How can a small protein grip a surface where acidic and basic side chains crowd together beside oily patches? Burying a greasy group can pay well, but burying a charge is costly unless it finds a partner. That is the problem posed by this site on a HAD family phosphatase from Actinomycetes, approached here with a 71-residue minibinder. All structures and binding effects below come from computer models and are not experimental observations.

Target sequence: MSSQEVPRFAAVLNRVRTLALAADAVVFDLDGVVREFDTEPTRLAANSLGLESEQFVGVLFAPDVMAKVVVGDTSFAEWADLSHRKLVELGAEPESALAALRRWEDHRGMPIRETADLIEELDAIGTPVFVFTNGTDNVANEMRQVGLAHLVDSVLNSAELGVAKPDPRAYAAAHAAIEARAGHPLERSAVVFTDDREDNVTAAQAFGWQAVAFVAD

Starting binder: DDDDDDDDEDFFELIRDRFADFFDDNEDLDAETYREFLDKLSEFLSERGFPFPEFALDFLVRFLMQLYERR

Computed backbone of the complex, before any changes:
């Protein structure tokens, strides 16, 4: 029993690789699949303002605002400005609150290496790769920050589509965008998709994509 | 009219109340617990009409699991 680092996602990524052999496009969810977040930057940002982490997170992730951001009805910039005002209302010094938000914004996660490696492999053999995310209008900037700049032009983003997974209209819009890039119609069964949320996978399957739940070994 | 701050302040209380039994029943917060909580939290928010961008949902799941680990 020699000690070696054990892969986290070997089984699902091997299945995606196998399905990709006959696919016209491979589509990855972003968060929990291609990148993952560290909560430490959030804790540090809250502490810099003398706030508990719950207070800081509660300001940033107000449910009614999040629902608008995910479909592009509120921009990331508007959300950041609102968050800044709420932090000041809680007693934070205005310049300190701005600095804390900027430091928090500077930490947009880390690539999941195993997934990034498969994406590089698919790129190398010419397989079209897309990222399909319930995101914000800032997702391209975030991807550039974390070494995913090469995927930015292939993002299918709820904030730009105006509709989010698992809504069937999100898959129809994403499929149309994939076809536009290809320059011709594609069979739904020729698209491979993986996502870490079961409802998103189920909706993709109902749409006709070959969808695989992204689960750890 | 209404103060949006009241809604923000109640958010963690709603989550804590709804998921207290879940975290009490799952002392080992491993990858399978993460996936189960992700699905449950997403459903909870969707039922209330509040879909989230995935980065925020991922943050919340990890943040809440870490908070419960420290208890």
């Amino acid at each position: 029993m020699s000690s070696q680092e054990v892969p986290r996602f070997a089984a699902v990524l091997n299945r995606v690789r196998t399905l990709a052999l006959a696919a016209d496009a491979v589509v990855f969810d972003l968060d929990g699949v291609v990148r993952e977040f560290d909560t430490e930057p959030t804790r540090l940002a809250a502490n810099s303002l003398g706030l508990e982490s719950e207070q800081f997170v509660g300001v940033l992730f107000a449910p009614d605002v999040m629902a608008k951001v995910v479909v592009g009805d509120t921009s990331f910039a508007e959300w950041a400005d609102l968050s800044h005002r709420k932090l000041v209302e809680l007693g934070a010094e205005p310049e300190s609150a701005l600095a804390a938000l900027r430091r928090w914004e500077d930490h947009r996660g880390m690539p999941i290496r195993e997934t990034a490696d498969l994406i590089e492999e698919l790129d190398a053999i010419g397989t079209p790769v897309f990222v399909f995310t319930n995101g914000t209008d800032n997702v391209a900037n975030e991807m550039r920050q974390v070494g995913l700049a090469h995927l930015v032009d292939s993002v299918l983003n709820s904030a730009e589509l105006g509709v989010a997974k698992p809504d069937p209209r999100a898959y129809a819009a994403a499929h149309a965008a994939i076809e536009a890039r290809a320059g011709h119609p594609l069979e739904r069964s020729a698209v491979v998709f993986t996502d870490d949320r079961e409802d998103n996978v189920t909706a993709a399957q109902a749409f006709g994509w070959q969808a695989v739940a992204f689960v750890a070994d | 009219d209404d103060d949006d701050d009241d809604d923000d302040e109640d958010f963690f209380e709603l989550i804590r109340d709804r998921f207290a039994d879940f975290f009490d029943d799952n002392e080992d917060l491993d990858a399978e617990t993460y996936r189960e909580f992700l699905d449950k939290l997403s459903e909870f928010l969707s039922e209330r009409g509040f879909p989230f961008p995935e980065f925020a949902l991922d943050f919340l799941v990890r943040f809440l699991m870490q908070l419960y680990e420290r208890r």

Swaps are always in the binder, and the target's residues are marked as such.

## Round 1: positions 5, 62 and 63

What happens with D5->E, R62->T and F63->N?

Prediction: The variant finishes about level with the start, which is retained. Position 5 has no lasting contact either way. In helix 3, T62 trades a salt bridge with target E36 for packing against target T39, while N63 still touches target S53 and V57 but loses target E54. Neither the bridge nor the ring seems essential, though gains and losses could cancel.

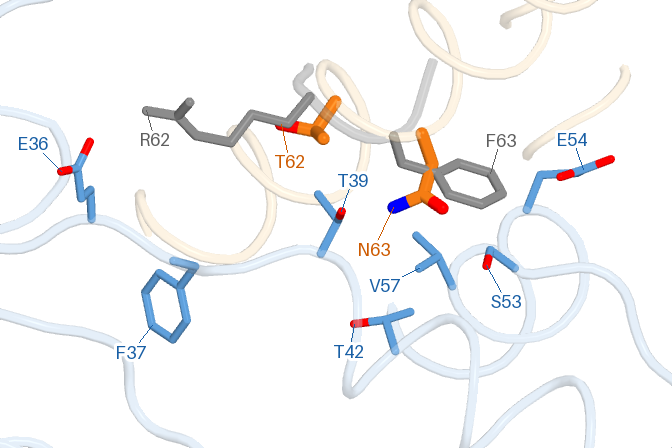
F63->N and R62->T near target E36, T39, S53, E54 and V57, with old side chains gray, new ones orange and target residues blue. The close-ups each come from a single predicted structure, whose polar contacts are dashed; only those that persist from model to model count as bonds in the text.

## Round 2: positions 52, 54 and 56

How does the binder fare with F52->Q, E54->A and A56->L?

Prediction: It comes out far behind the start, with no reliable pose, and the swaps are dropped. Loop residue F52 had rested on target F61, P63 and M66, a greasy patch less suited to glutamine. Alanine cannot make E54's salt bridge to target K165, and leucine may crowd target F61 where A56 fitted. Any of these could contribute.

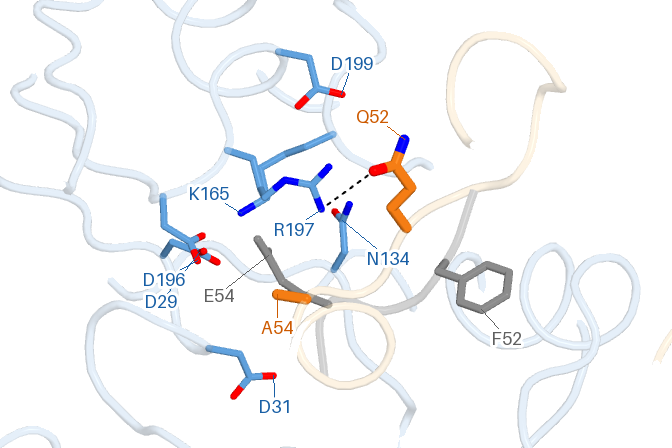
E54->A and F52->Q, with target D29, D31, N134, K165 and R197.

## Round 3: position 35

What does R35->Y do on its own?

Prediction: Tyrosine comes out ahead, and this becomes the best design so far. In helix 2, arginine packed only against target V215. Tyrosine keeps that contact, adds target D196 and A216, and hydrogen-bonds to the backbone of the latter. The gain belongs to this swap, probably because it offers both a broad ring and a polar tip.

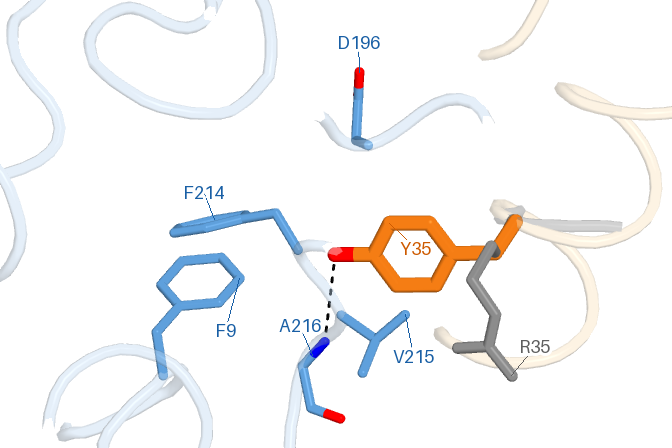
R35->Y beside target D196, V215 and A216.

## Round 4: positions 35, 55 and 66

What follows from Y35->Q, F55->I and Q66->H?

Prediction: The result is far behind the best design so far, and the model cannot place it with confidence. Besides removing the Y35 ring, the swaps shrink F55, which nestled among target F37, F61, W104 and T136, and replace Q66, which hydrogen-bonded to target T39 and R43. Lost aromatic packing is a plausible cause. Nothing is kept.

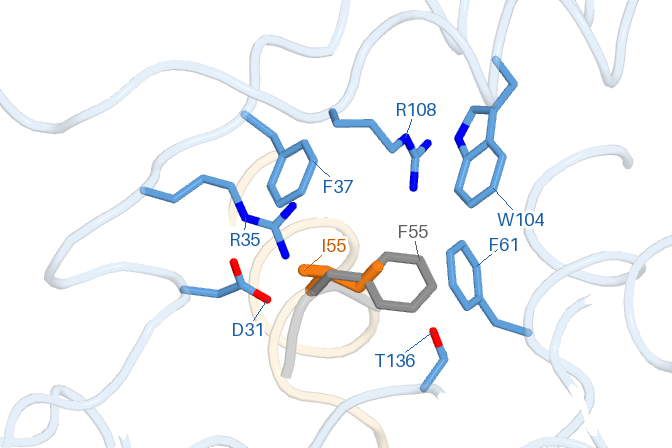
F55->I among target F37, F61, W104 and T136.

## Round 5: positions 50, 52 and 53

How does the loop respond to F50->K, F52->T and P53->R?

Prediction: This version falls far behind, lacks a dependable pose and is discarded. F50 had covered target P63 and D64, F52 lay on target F61, P63 and M66, and P53 met target M66, V70, G135 and T136. Charged and polar replacements probably suit this largely nonpolar surface poorly, and losing proline may also loosen the loop.

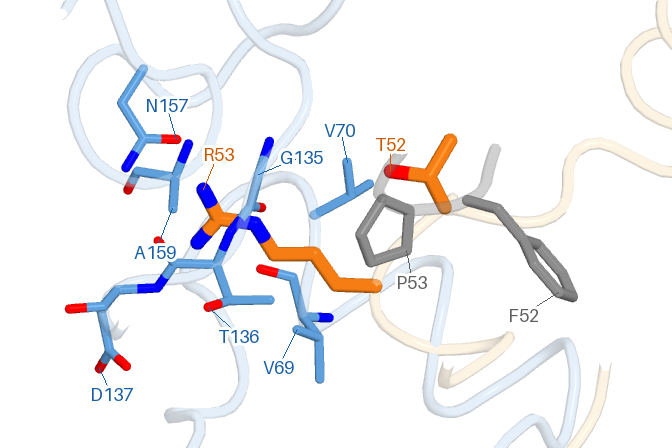
P53->R and F52->T laid onto the earlier design's pose, near target V70, G135 and T136.

## Round 6: positions 38, 55 and 57

Where do L38->R, F55->M and L57->S leave the design?

Prediction: They leave it far behind, with no trustworthy pose, so none is adopted. Both leucines had packed against target R197, and L38 also against target D196. Arginine could bring like charges together there, while serine offers little surface. Methionine is oily, but may not fill the aromatic pocket as F55 does.

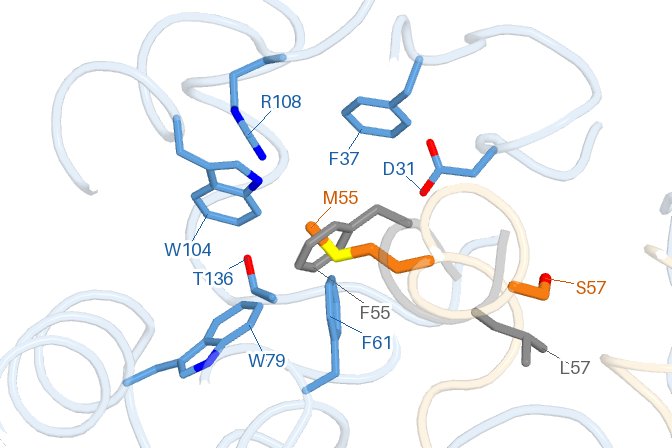
F55->M and L57->S, with target F37, F61, W104 and T136.

## Round 7: positions 31, 46 and 62

What comes of A31->D, S46->R and R62->L?

Prediction: The trio comes out ahead and joins Y35 in the best design so far. In helix 2, D31 packs against target A216, which alanine only grazed. R46 reaches target P166 and forms a salt bridge with target D199, despite lying near target R197, whereas serine had no stable contact. L62 gives up the bridge to target E36 but ends a likely repulsion with target R8, and just brushes target F37 and T39. Better charge matching may explain the shared gain.

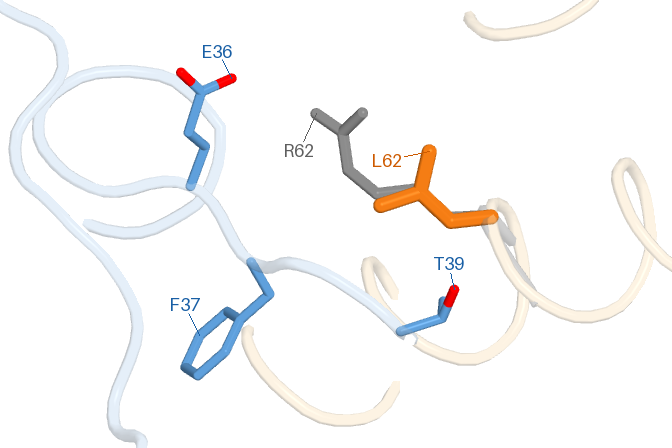
R62->L near target E36, F37 and T39.

## Round 8: positions 11, 35 and 52

What is the effect of F11->M, Y35->R and F52->H?

Prediction: The variant lands far behind, its placement uncertain, and is set aside. Restoring R35 undoes the gain of round 3. The other swaps alter the cover over target P63, provided by F11 in helix 1 and by F52, which also touched target M66. Histidine keeps a ring, but a more polar one that may suit this patch less well.

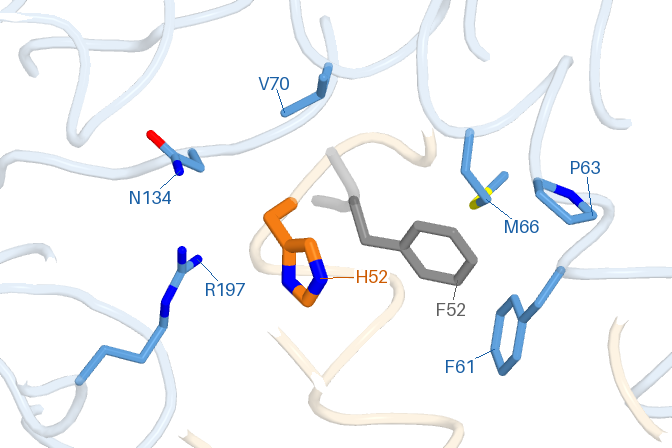
F52->H laid onto the earlier design's pose, beside target F61, P63 and M66.

## Round 9: positions 11, 31 and 62

How do F11->V, D31->Y and L62->F compare?

Prediction: Together they come out behind and are not kept. V11 still touches target P63, Y31 retains target A216 and adds a hydrogen bond to target R8, and F62 packs against target T39. Elsewhere, binder R16 loses its salt bridge to target E54, and binder D39 sits near the like charge of target D199. These shifts may outweigh the additions, but no single cause stands out.

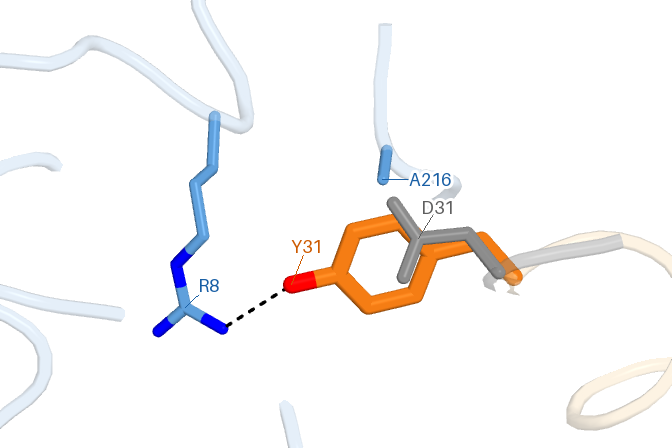
D31->Y with target R8 and A216.

## Round 10: positions 50, 57 and 58

What happens under F50->Y, L57->F and D58->L?

Prediction: The design drops far behind, with no convincing pose, and the swaps are abandoned. F50 had lain on target P63 and D64, and L57 against target R197, so larger groups may not fit. Leucine at 58 removes a charge near target D196, but also a side chain able to hydrogen-bond to the backbone of target G32.

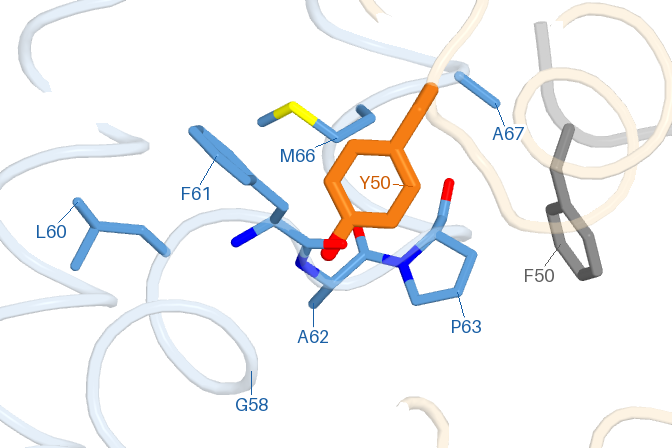
F50->Y laid onto the earlier design's pose, near target F61, P63 and A67.

## Round 11: positions 12, 52 and 66

What do F12->L, F52->V and Q66->R bring?

Prediction: This combination comes out behind and goes no further. L12 keeps the packing on target E54 and V57 and adds target G58. V52 still meets target M66 but no longer reaches target P63, while R66 loses the hydrogen bond to target T39 and scarcely touches it. Thinner coverage of the oily patch is one possible explanation.

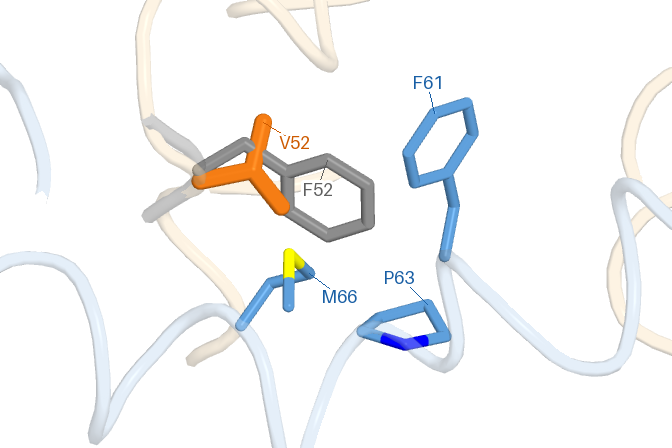
F52->V beside target F61, P63 and M66.

## Round 12: positions 31, 35 and 49

How does the design do with D31->Y, Y35->L and G49->L?

Prediction: It finishes far behind, so the swaps are left out. Y31 extends from target A216 to target F9 and V215. L35 holds target D196 and V215 but loses both packing and hydrogen bonding with target A216. Loop position 49 only skims target A67, before and after. The loss at 35 fits round 3, although replacing glycine could also strain the loop.

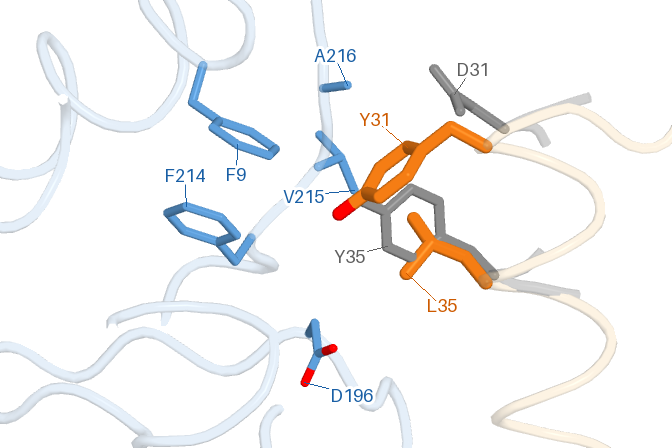
Y35->L and D31->Y near target F9, D196, V215 and A216.

## Round 13: positions 31, 62 and 66

What results from D31->M, L62->H and Q66->F?

Prediction: The variant ends up behind and is passed over. M31 packs against target A216 as aspartate did, and H62, like leucine, makes only glancing contact with target T39. F66 gives up packing and a hydrogen bond with target T39 for a faint touch on target R43. These modest changes do not clearly explain the decline.

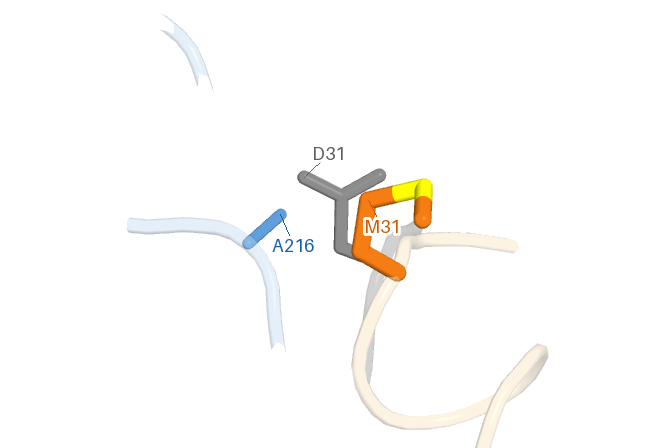
D31->M beside target A216.

## Round 14: positions 12, 54 and 59

What changes with F12->I, E54->D and F59->E?

Prediction: This set comes out ahead, and all of it enters the best design so far. I12 keeps target E54 but loses target V57. At the start of helix 3, the shorter D54 forms salt bridges with target K165 and R197, adds a hydrogen bond to the backbone of target N134, and is clear of target D195, though still near target D29.

F59 had packed against target T39, T42, V57 and F61. E59 packs against target F37 and F61, hydrogen-bonds to target T42 and pairs with target R108. Well-partnered acids probably drive the gain, but no swap is tested alone.

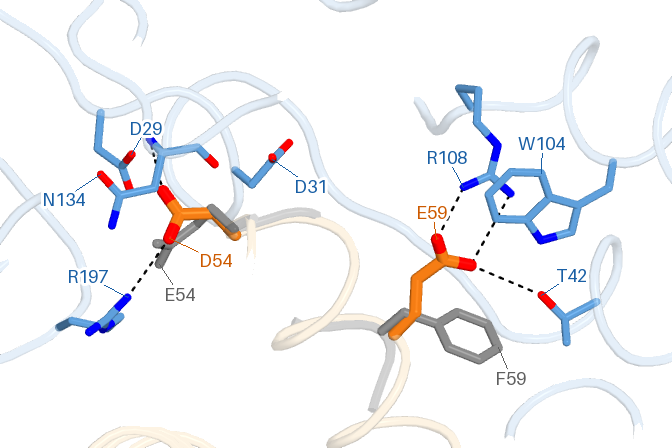
E54->D and F59->E, with target D29, T42, R108, N134 and R197.

## Round 15: position 66

What does Q66->D do by itself?

Prediction: It comes out about even, and Q66 stays. Aspartate exchanges packing and a hydrogen bond with target T39 for a salt bridge to target R43. The contacts appear interchangeable, which suggests that losing the T39 bond does not alone explain the earlier declines.

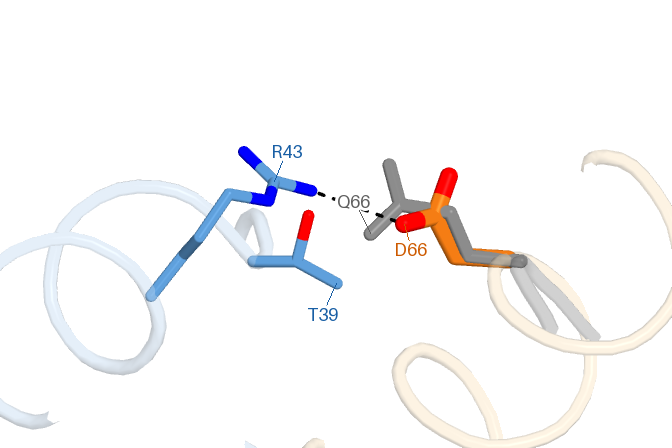
Q66->D near target T39 and R43.

## Round 16: position 39

And what of D39->N alone?

Prediction: Neither version pulls ahead, so D39 stays. In helix 2, asparagine preserves the hydrogen bond to the backbone of target E198 and adds one to that of target D196. Meanwhile, binder Y35 trades its backbone partner, target A216, for target G32, and binder D54 loses its bridge to target K165. These changes may offset each other.

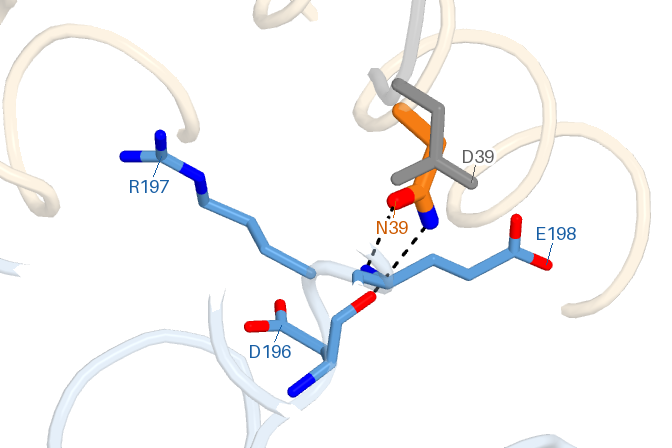
D39->N beside target D196, R197 and E198.

## What the target wants

The best design overall is that of round 14, carrying F12->I, A31->D, R35->Y, S46->R, E54->D, F59->E and R62->L. It comes out far ahead of the start in the prediction, with a confidently modelled interface.

Final binder: DDDDDDDDEDFIELIRDRFADFFDDNEDLDDETYYEFLDKLSEFLRERGFPFPDFALDELVLFLMQLYERR

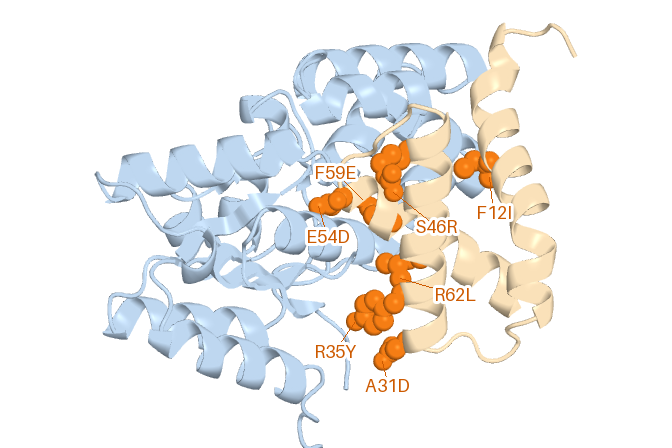
The final complex, with the target pale blue, the binder pale orange and side chains that differ from the start as orange spheres.

The predictions favor a nonpolar core: F50, P51, F52 and P53 over target P63, M66, A67 and V70, F55 among target F37, F61 and W104, and leucines at 38 and 57 against target R197. That evidence comes from grouped swaps. The clearest individual preference is tyrosine over arginine at 35, where it packs and hydrogen-bonds at target A216.

Around the core, the models favor charges with partners: R46 with target D199, D54 with target K165 and R197, and E59 with target R108. Positions 39 and 66 each accept an acid or an amide, and 63 appears not to need a ring.

The predictions argue against shrinking the core aromatics, making the loop polar or giving up Y35. Nor do they reward greasy bulk for its own sake, since every variant that puts a larger nonpolar group in place of D31 or D58 falls behind.